Designing a minibinder against a Franconibacter lysozyme inhibitor

How does a small helical protein get a grip on a surface that mixes charged, aromatic and aliphatic side chains, some on strands and some on loops? That is the problem posed by this site on our target, a lysozyme inhibitor from Franconibacter. Nonpolar groups have to fit together, and every polar group that gives up its water needs something in return.

Here is the target sequence: MKGYNGLIMAGLIGLSLPAYADITYFSCETGKGTVALKEANGVLHYTMTKNGKEAFSFASKGQDFAGFTYNHYARYQTDYLNVSFSNGGYRYLVFSNEEGNQERRGVTVINLKNSKDYTYECTSAAVDRLNELSEKLTCDIDSAQGCE

And here is our starting minibinder, of 93 residues: NEMEELRKRISKIVLEILKGIVIYLAVVKAEGEGFGEEIEELRSIKKSILDSWSKIMEAGDDEEKFEENVEMLKKLIESFKELKEKIEKKLEQ

Backbone model:
Amino acid sequence: MKGYNGLIMAGLIGLSLPAYADITYFSCETGKGTVALKEANGVLHYTMTKNGKEAFSFASKGQDFAGFTYNHYARYQTDYLNVSFSNGGYRYLVFSNEEGNQERRGVTVINLKNSKDYTYECTSAAVDRLNELSEKLTCDIDSAQGCE
Amino acid sequence: NEMEELRKRISKIVLEILKGIVIYLAVVKAEGEGFGEEIEELRSIKKSILDSWSKIMEAGDDEEKFEENVEMLKKLIESFKELKEKIEKKLEQ
Repeated sequence: MKGYNGLIMAGLIGLSLPAYADITYFSCETGKGTVALKEANGVLHYTMTKNGKEAFSFASKGQDFAGFTYNHYARYQTDYLNVSFSNGGYRYLVFSNEEGNQERRGVTVINLKNSKDYTYECTSAAVDRLNELSEKLTCDIDSAQGCE
Repeated sequence: NEMEELRKRISKIVLEILKGIVIYLAVVKAEGEGFGEEIEELRSIKKSILDSWSKIMEAGDDEEKFEENVEMLKKLIESFKELKEKIEKKLEQ
């Protein structure tokens, strides 16, 4: 019954389509709103949503999620992973950091004109699948530990 | 023990300094031409900080190795502060 069930499974699209339509790599609540990093139709999207309204977004350009880079650093009982991009004079770093038994997640935003930075940590349990992007993104050689 | 607590505190400082270096790398790279020397200096300081940090963390009970690399780390942090000020002044021009 696979052929018939294929159409029926497609007919249930409205109830089970979310996994087919996008993949959430990161999502959490912060003091500035909801941060999300999602893939839809081969495009990686960063969004910040405040009070139900999208305050900011950035989408990858072209193929291979161009515009986003990753870095992963693990030593001395630390495990730091971030995904970053630049837009409009700012650099955004979505991060997942472990130090001993402490876990910290959020986004750091760097003003590239005055070098000031702001960190917005997750205040709720996060969806955190950032490590899945390590095989899909180019490493940033100027990250904390480079690409080693 | 006292050296292990110092290693934890030093690691927090190193991670903050590395964050600062990454910020200034992003800033000078966004400016484009004219900052090639500063980019290479930032990369060099970062590498040296990572090297000194590794030696501090791997010194065990070797107090001389620990202290020598803490002193090296202090010099590297001061070099970064000076480079940061140089970059900031150049950006104002």

The structures and effects we will discuss are predictions from a structural model, plausible but not checked by experiment.

The binder uses two helices. Helix 1 reaches the target's Y80, its stretch from I110 to D117, and its loop around D142. Helix 2 meets that same loop, along with the target's Y73, R75 and Y76. Each trial makes one or more substitutions in the best binder so far, which I will call the working design.

We begin with R43->E, in helix 2. Relative to the working design, this substitution is predicted to make the interaction with the target far weaker. The arginine forms a salt bridge with the target's D142, and with glutamate the binder can no longer be placed reliably. The likely reason is that one carboxylate would now face another, turning attraction into repulsion. We keep R43.

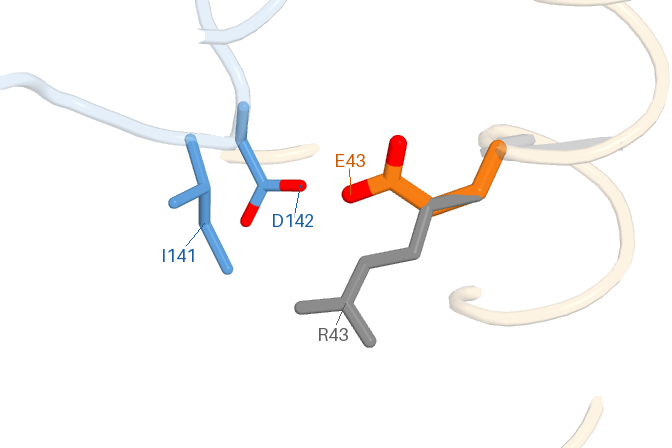
R43->E is laid onto the earlier design's pose near target I141 and D142, with the old side chain gray, the new one orange and the target's residues blue. Each close-up shows one of several predicted models, with close polar atoms joined by dashes; the discussion ignores those that don't recur across predictions.

Trial 2 pairs K19->R in helix 1 with E58->Q in helix 2. In this variant, predicted recognition of the target is about equal to that of the working design. Arginine keeps the lysine's salt bridge to target D117 and adds a hydrogen bond to target T119, while glutamine only grazes target Y76, where glutamate made a hydrogen bond. Elsewhere, binder K29 gains a salt bridge to target D140, and binder S54 loses its hydrogen bond to target R75. Gains and losses may simply cancel, and neither substitution is kept.

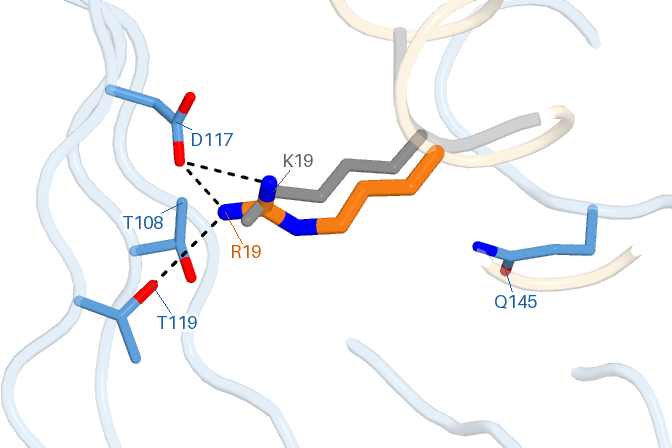
K19->R is shown with target T108, D117, T119 and Q145.

Trial 3 makes I23->L and K29->N, both in helix 1. Predicted affinity is greatly diminished versus the working design. I23 rests against the target's I110, S115 and D117, and K29 forms a salt bridge with its D142; the variant has no dependable bound arrangement. Leucine branches at a different carbon, and asparagine is short and neutral, so either shape or charge could be responsible. We keep neither.

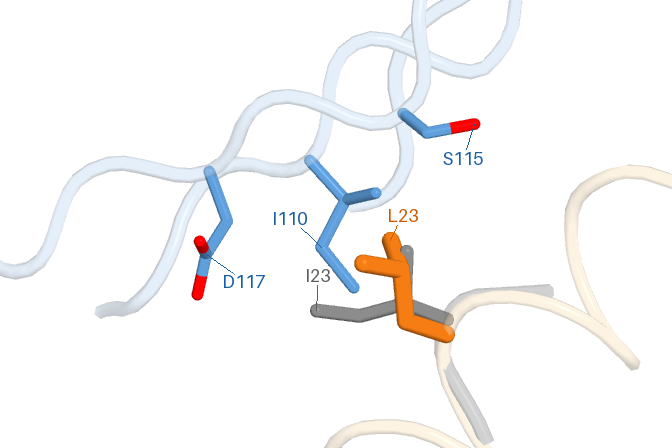
I23->L is shown with target I110, S115 and D117.

Trial 4 combines Y24->A in helix 1 with L50->I in helix 2. The modelled interaction is neither appreciably stronger nor weaker than the working design's. Alanine gives up the tyrosine's packing and hydrogen bond with target S115. Position 50 only brushes the target with either side chain, and binder K29 again picks up target D140. The tyrosine's contacts may be dispensable, or their loss may be offset. The working design stays as it is.

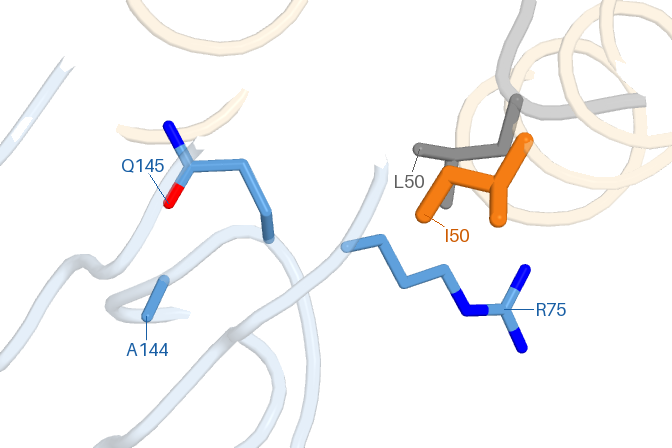
L50->I is shown with target R75, A144 and Q145.

Trial 5 is V22->G, in helix 1. Predicted recognition of the target is improved over the working design. Valine lies against the target's S143 and A144, whereas glycine makes no lasting contact, so the contacts alone do not explain the gain. Glycine also usually destabilizes a helix. One possibility is that removing the side chain lets the helix settle more comfortably against this loop. We carry G22 forward.

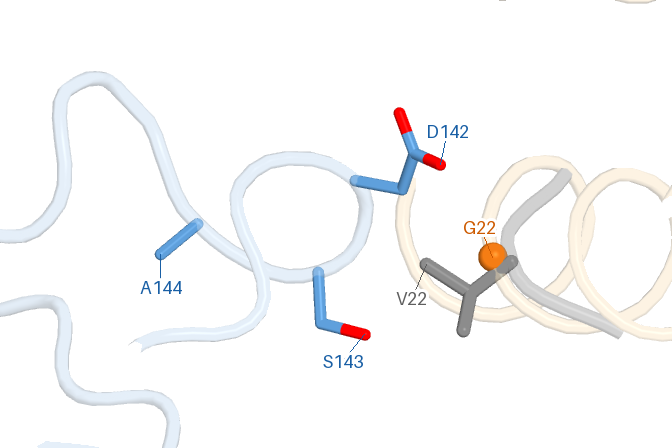
V22->G is shown with target D142, S143 and A144.

Trial 6 introduces V27->P in helix 1 and K46->N in helix 2. Expected affinity falls far below that of the working design. V27 sits against target L112 and S115, and K46 donates a hydrogen bond to the backbone of target D142. With both replaced, the binder's position becomes uncertain. Proline lacks the amide hydrogen that a helix relies on, and asparagine has less reach than lysine, so both are plausible causes. Both are dropped.

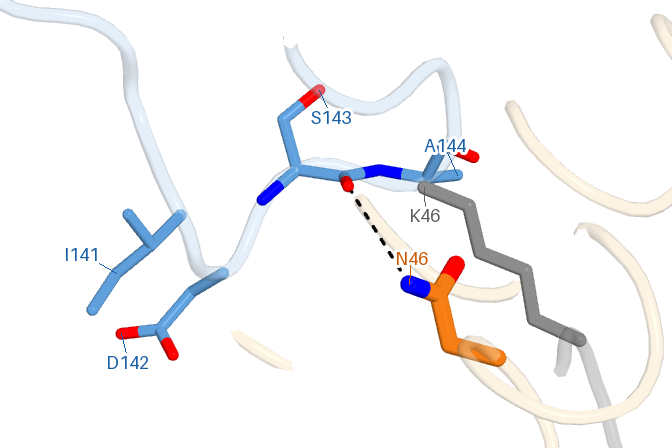
K46->N is shown with target I141, D142, S143 and A144.

Trial 7 is W53->R, in helix 2. Relative to the working design, it makes the computed interaction weaker. Tryptophan lies against the target's R75 and Y76. Arginine still meets target Y76, and both touches and hydrogen bonds to target Y73. A new hydrogen bond, then, need not mean a better interface. The broad indole probably suits this patch better than a positive charge near target R75, and we keep W53.

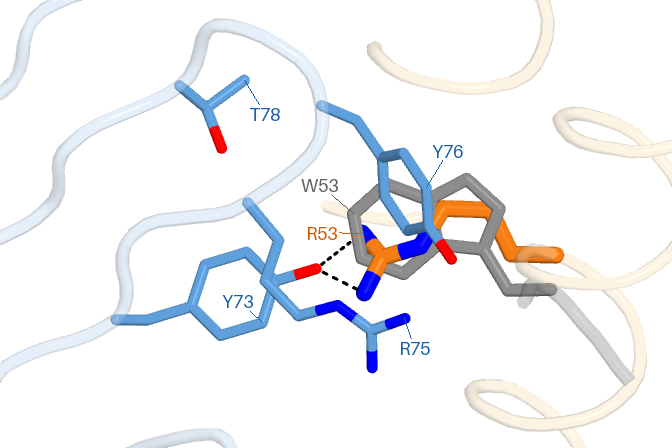
W53->R is shown with target Y73, R75, Y76 and T78.

Trial 8 is L25->H, in helix 1. In this variant, predicted recognition is far poorer than in the working design. Both side chains press against target D142, and histidine even adds a hydrogen bond to its backbone, so the contacts do not account for the loss. Perhaps stripping water from the polar ring costs more than that bond repays. Leucine stays.

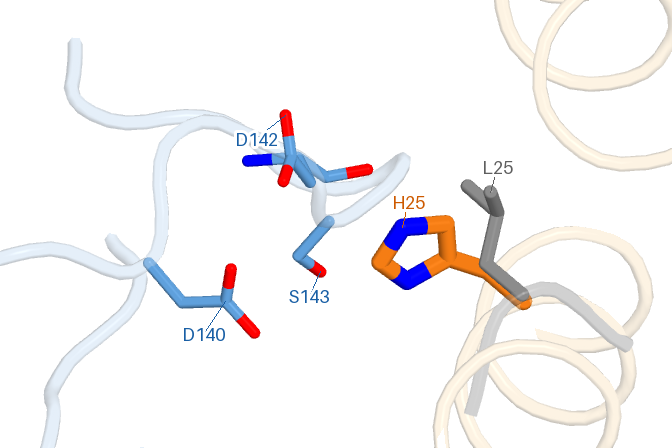
L25->H is shown with target D140, D142 and S143.

Trial 9 makes Y24->L and V27->E in helix 1. Modelled affinity is sharply diminished versus the working design. Y24 hydrogen bonds to target S115, and V27 fits against target L112 and S115, but the variant gives no trustworthy complex for comparison. Since losing the tyrosine was tolerated in trial 4, I suspect the carboxylate introduced beside the target's leucine, although this pair cannot establish that. Neither is retained.

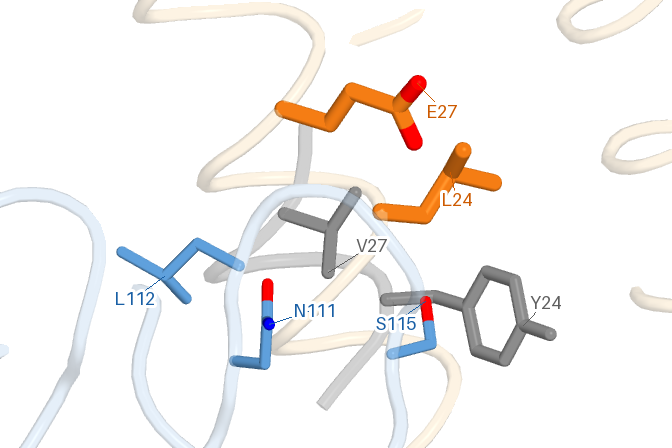
V27->E and Y24->L are shown with target N111, L112 and S115.

Trial 10 pairs Y24->F in helix 1 with R43->K in helix 2. Together they make the predicted interaction much weaker than the working design's. Phenylalanine still touches target S115 but loses the hydrogen bond. Lysine keeps the salt bridge to target D142, and binder K46 gains contact with target A144. Such modest changes hardly explain the result. Arginine's flat guanidinium group may offer a geometry that lysine cannot, but the two effects are not separated. We set both aside.

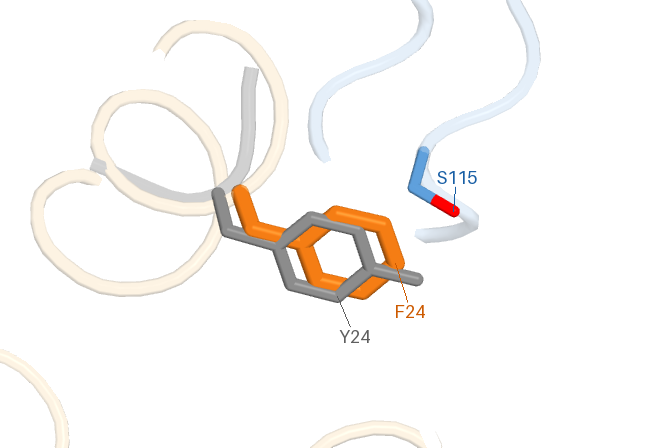
Y24->F is shown with target S115.

Trial 11 makes R43->Y and S54->N in helix 2. Recognition is expected to be much poorer than in the working design. There, R43 pairs with target D142, and S54 hydrogen bonds to target R75 and Y76; the variant finds no convincing placement. Neutral tyrosine cannot form the salt bridge, which fits a preference for arginine at 43, though the bulkier asparagine may contribute. Neither goes forward.

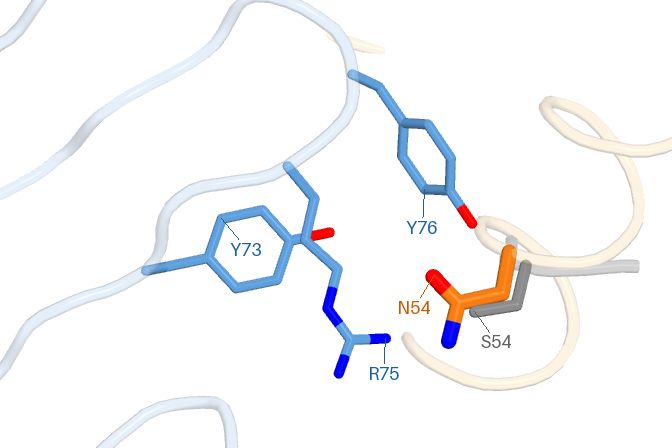
S54->N is shown with target Y73, R75 and Y76.

Trial 12 combines K19->G in helix 1 with E58->V in helix 2. Computed affinity drops steeply from that of the working design. Glycine loses the salt bridge to target D117, valine loses the hydrogen bond to target Y76, and binder I23 also loses touch with target D117. Removing polar links from both helices probably explains the decline, though we cannot apportion it. We keep K19 and E58.

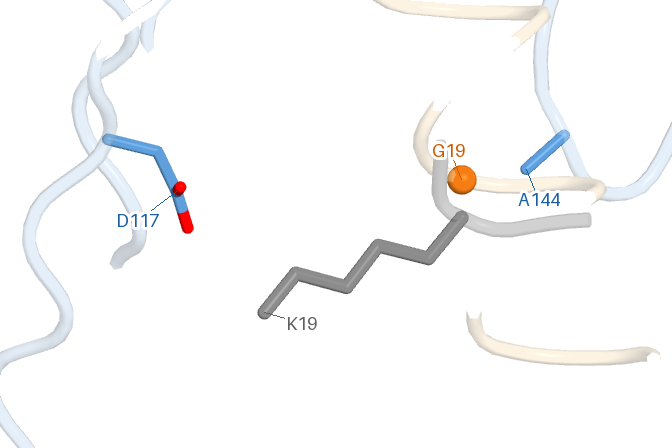
K19->G is shown with target D117 and A144.

Trial 13 makes I23->L and L25->F in helix 1. Relative to the working design, the modelled interaction is far weaker. The original residues fit against the target's I110, S115 and D117, and its D142, respectively; how the variant would sit is unclear. Both replacements are hydrophobic, so shape seems to matter at one position or both. Both are discarded.

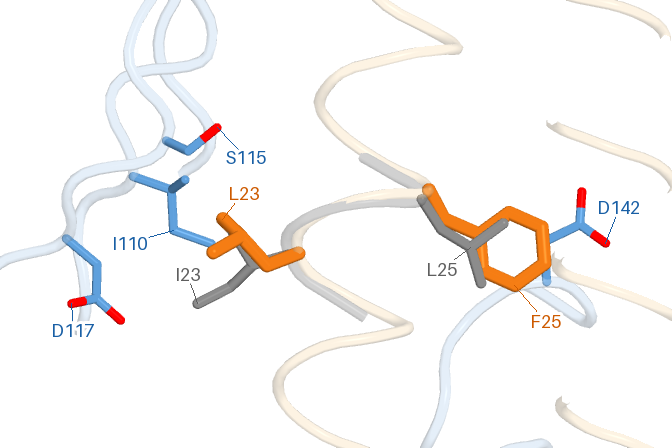
I23->L and L25->F are shown with target I110, S115, D117 and D142.

Trial 14 introduces M57->K in helix 2 and G60->E in the adjoining loop. Predicted recognition is far poorer than in the working design. Methionine leans on target Y76, glycine has no persistent target contact, and the variant cannot be positioned with confidence. Lysine may be a poor substitute for nonpolar packing, or the loop may need glycine's flexibility. We keep neither substitution.

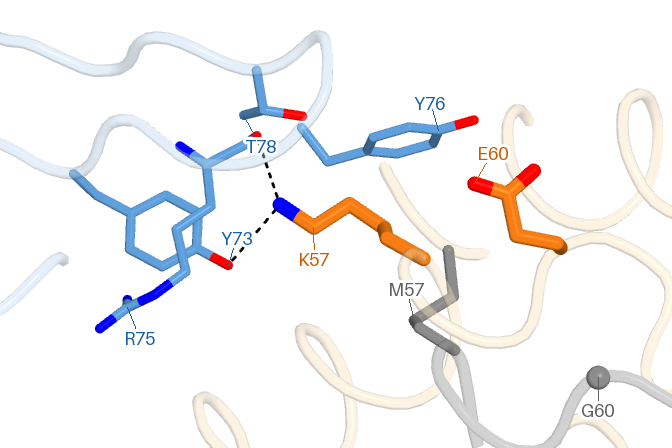
M57->K and G60->E are shown with target Y73, R75, Y76 and T78.

Trial 15 pairs L15->W with L25->H in helix 1. Expected affinity is greatly diminished versus the working design. Leucine 15 touches target T78 and Y80, while tryptophan touches target Y80 and Q145. Histidine again bonds to the backbone of target D142. Binder I21 and K46 gain contact with target A144, but binder K19 loses its salt bridge to target D117. L25->H was very damaging alone, so we learn little about the tryptophan. Both are dropped.

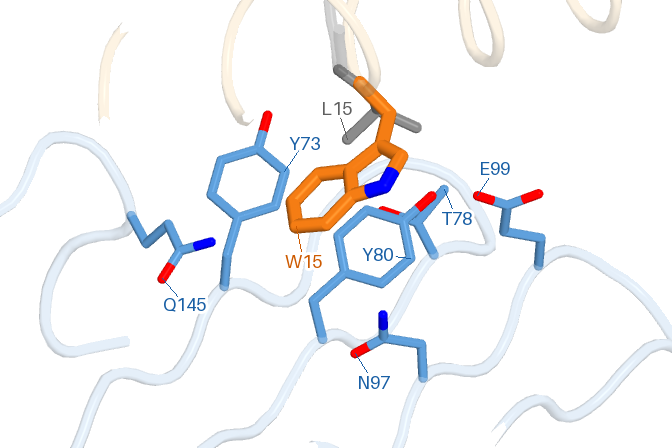
L15->W is shown with target Y73, T78, Y80, N97, E99 and Q145.

Trial 16 makes A30->F and E31->Q in helix 1. Relative to the working design, they make the predicted interaction stronger. Alanine reaches only target L112, whereas phenylalanine spreads across target G89, L112 and K113. Glutamate has no stable partner on the target, whereas glutamine hydrogen bonds to the backbone of L112. Broader packing and an amide that can donate a hydrogen bond may both help, and we carry the pair forward.

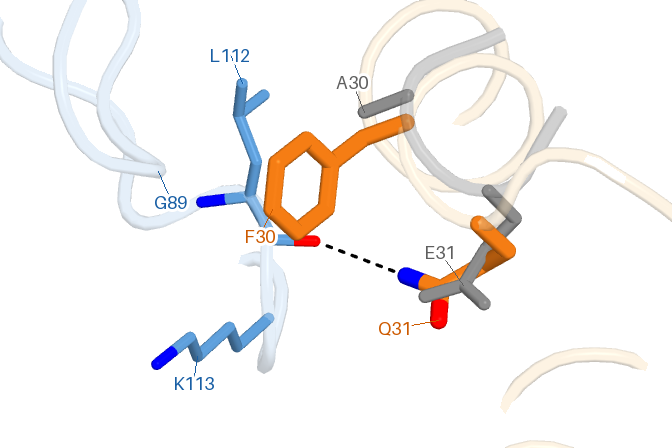
A30->F and E31->Q are shown with target G89, L112 and K113.

Trial 17 combines K29->R in helix 1 with L50->F in helix 2. In this variant, computed recognition is improved over the working design. Lysine pairs with target D142, while arginine bridges target D140 and D142, despite approaching the target's positive R91. Phenylalanine reaches target Y73, where leucine had no consistent contact. The wider charge network, the aromatic packing or both could be responsible, and we keep both substitutions.

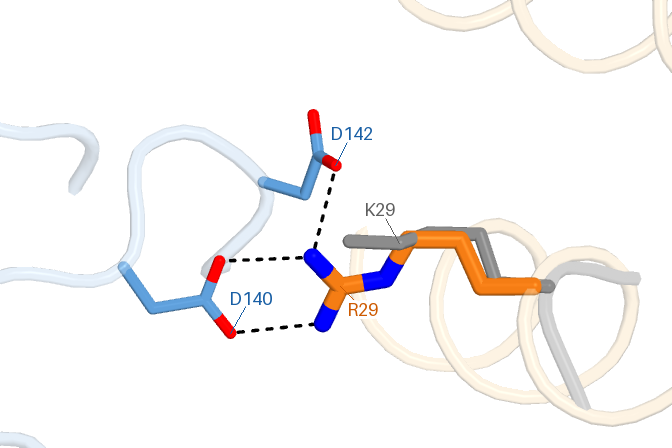
K29->R is shown with target D140 and D142.

That gives us the best design overall, carrying V22->G, K29->R, A30->F, E31->Q and L50->F. It is predicted to bind far better than the start, and its interface is modelled with confidence.

Here is its sequence: NEMEELRKRISKIVLEILKGIGIYLAVVRFQGEGFGEEIEELRSIKKSIFDSWSKIMEAGDDEEKFEENVEMLKKLIESFKELKEKIEKKLEQ

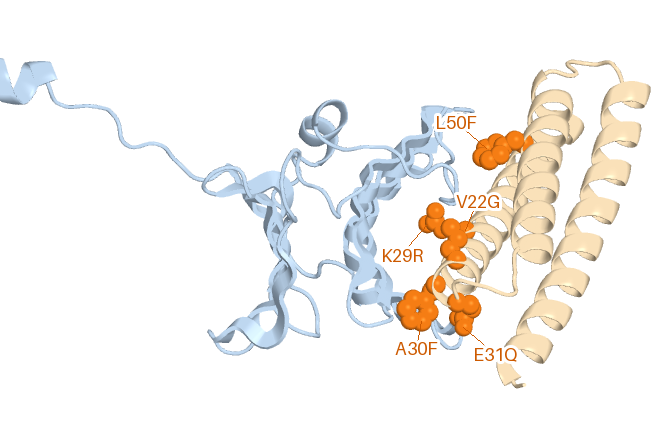
The whole final complex is shown with the target pale blue, the binder pale orange and the side chains that differ from the start as orange spheres.

So what does this target want? The predictions favor positive binder side chains facing its carboxylates: R43 and R29 at the acidic loop, and lysine or probably arginine at 19 for target D117. The final model also pairs binder K12 with target E99. Around these, they favor well-fitted aliphatic residues at binder positions 15, 23, 25 and 27, and glycine over valine at 22. The best design meets the target's L112 loop with F30 and Q31, and its Y73 and Y76 with F50, W53, M57 and a hydrogen bond from E58. Many of these preferences rest on paired substitutions.

The clearest things to avoid, according to the predictions, are a negative charge at binder position 43, histidine at 25 and arginine at 53. Less certainly, they disfavor other replacements of R43, leucine at 23, and proline or glutamate at 27. On this surface, an extra hydrogen bond seems worth having only when the side chain that brings it also fits.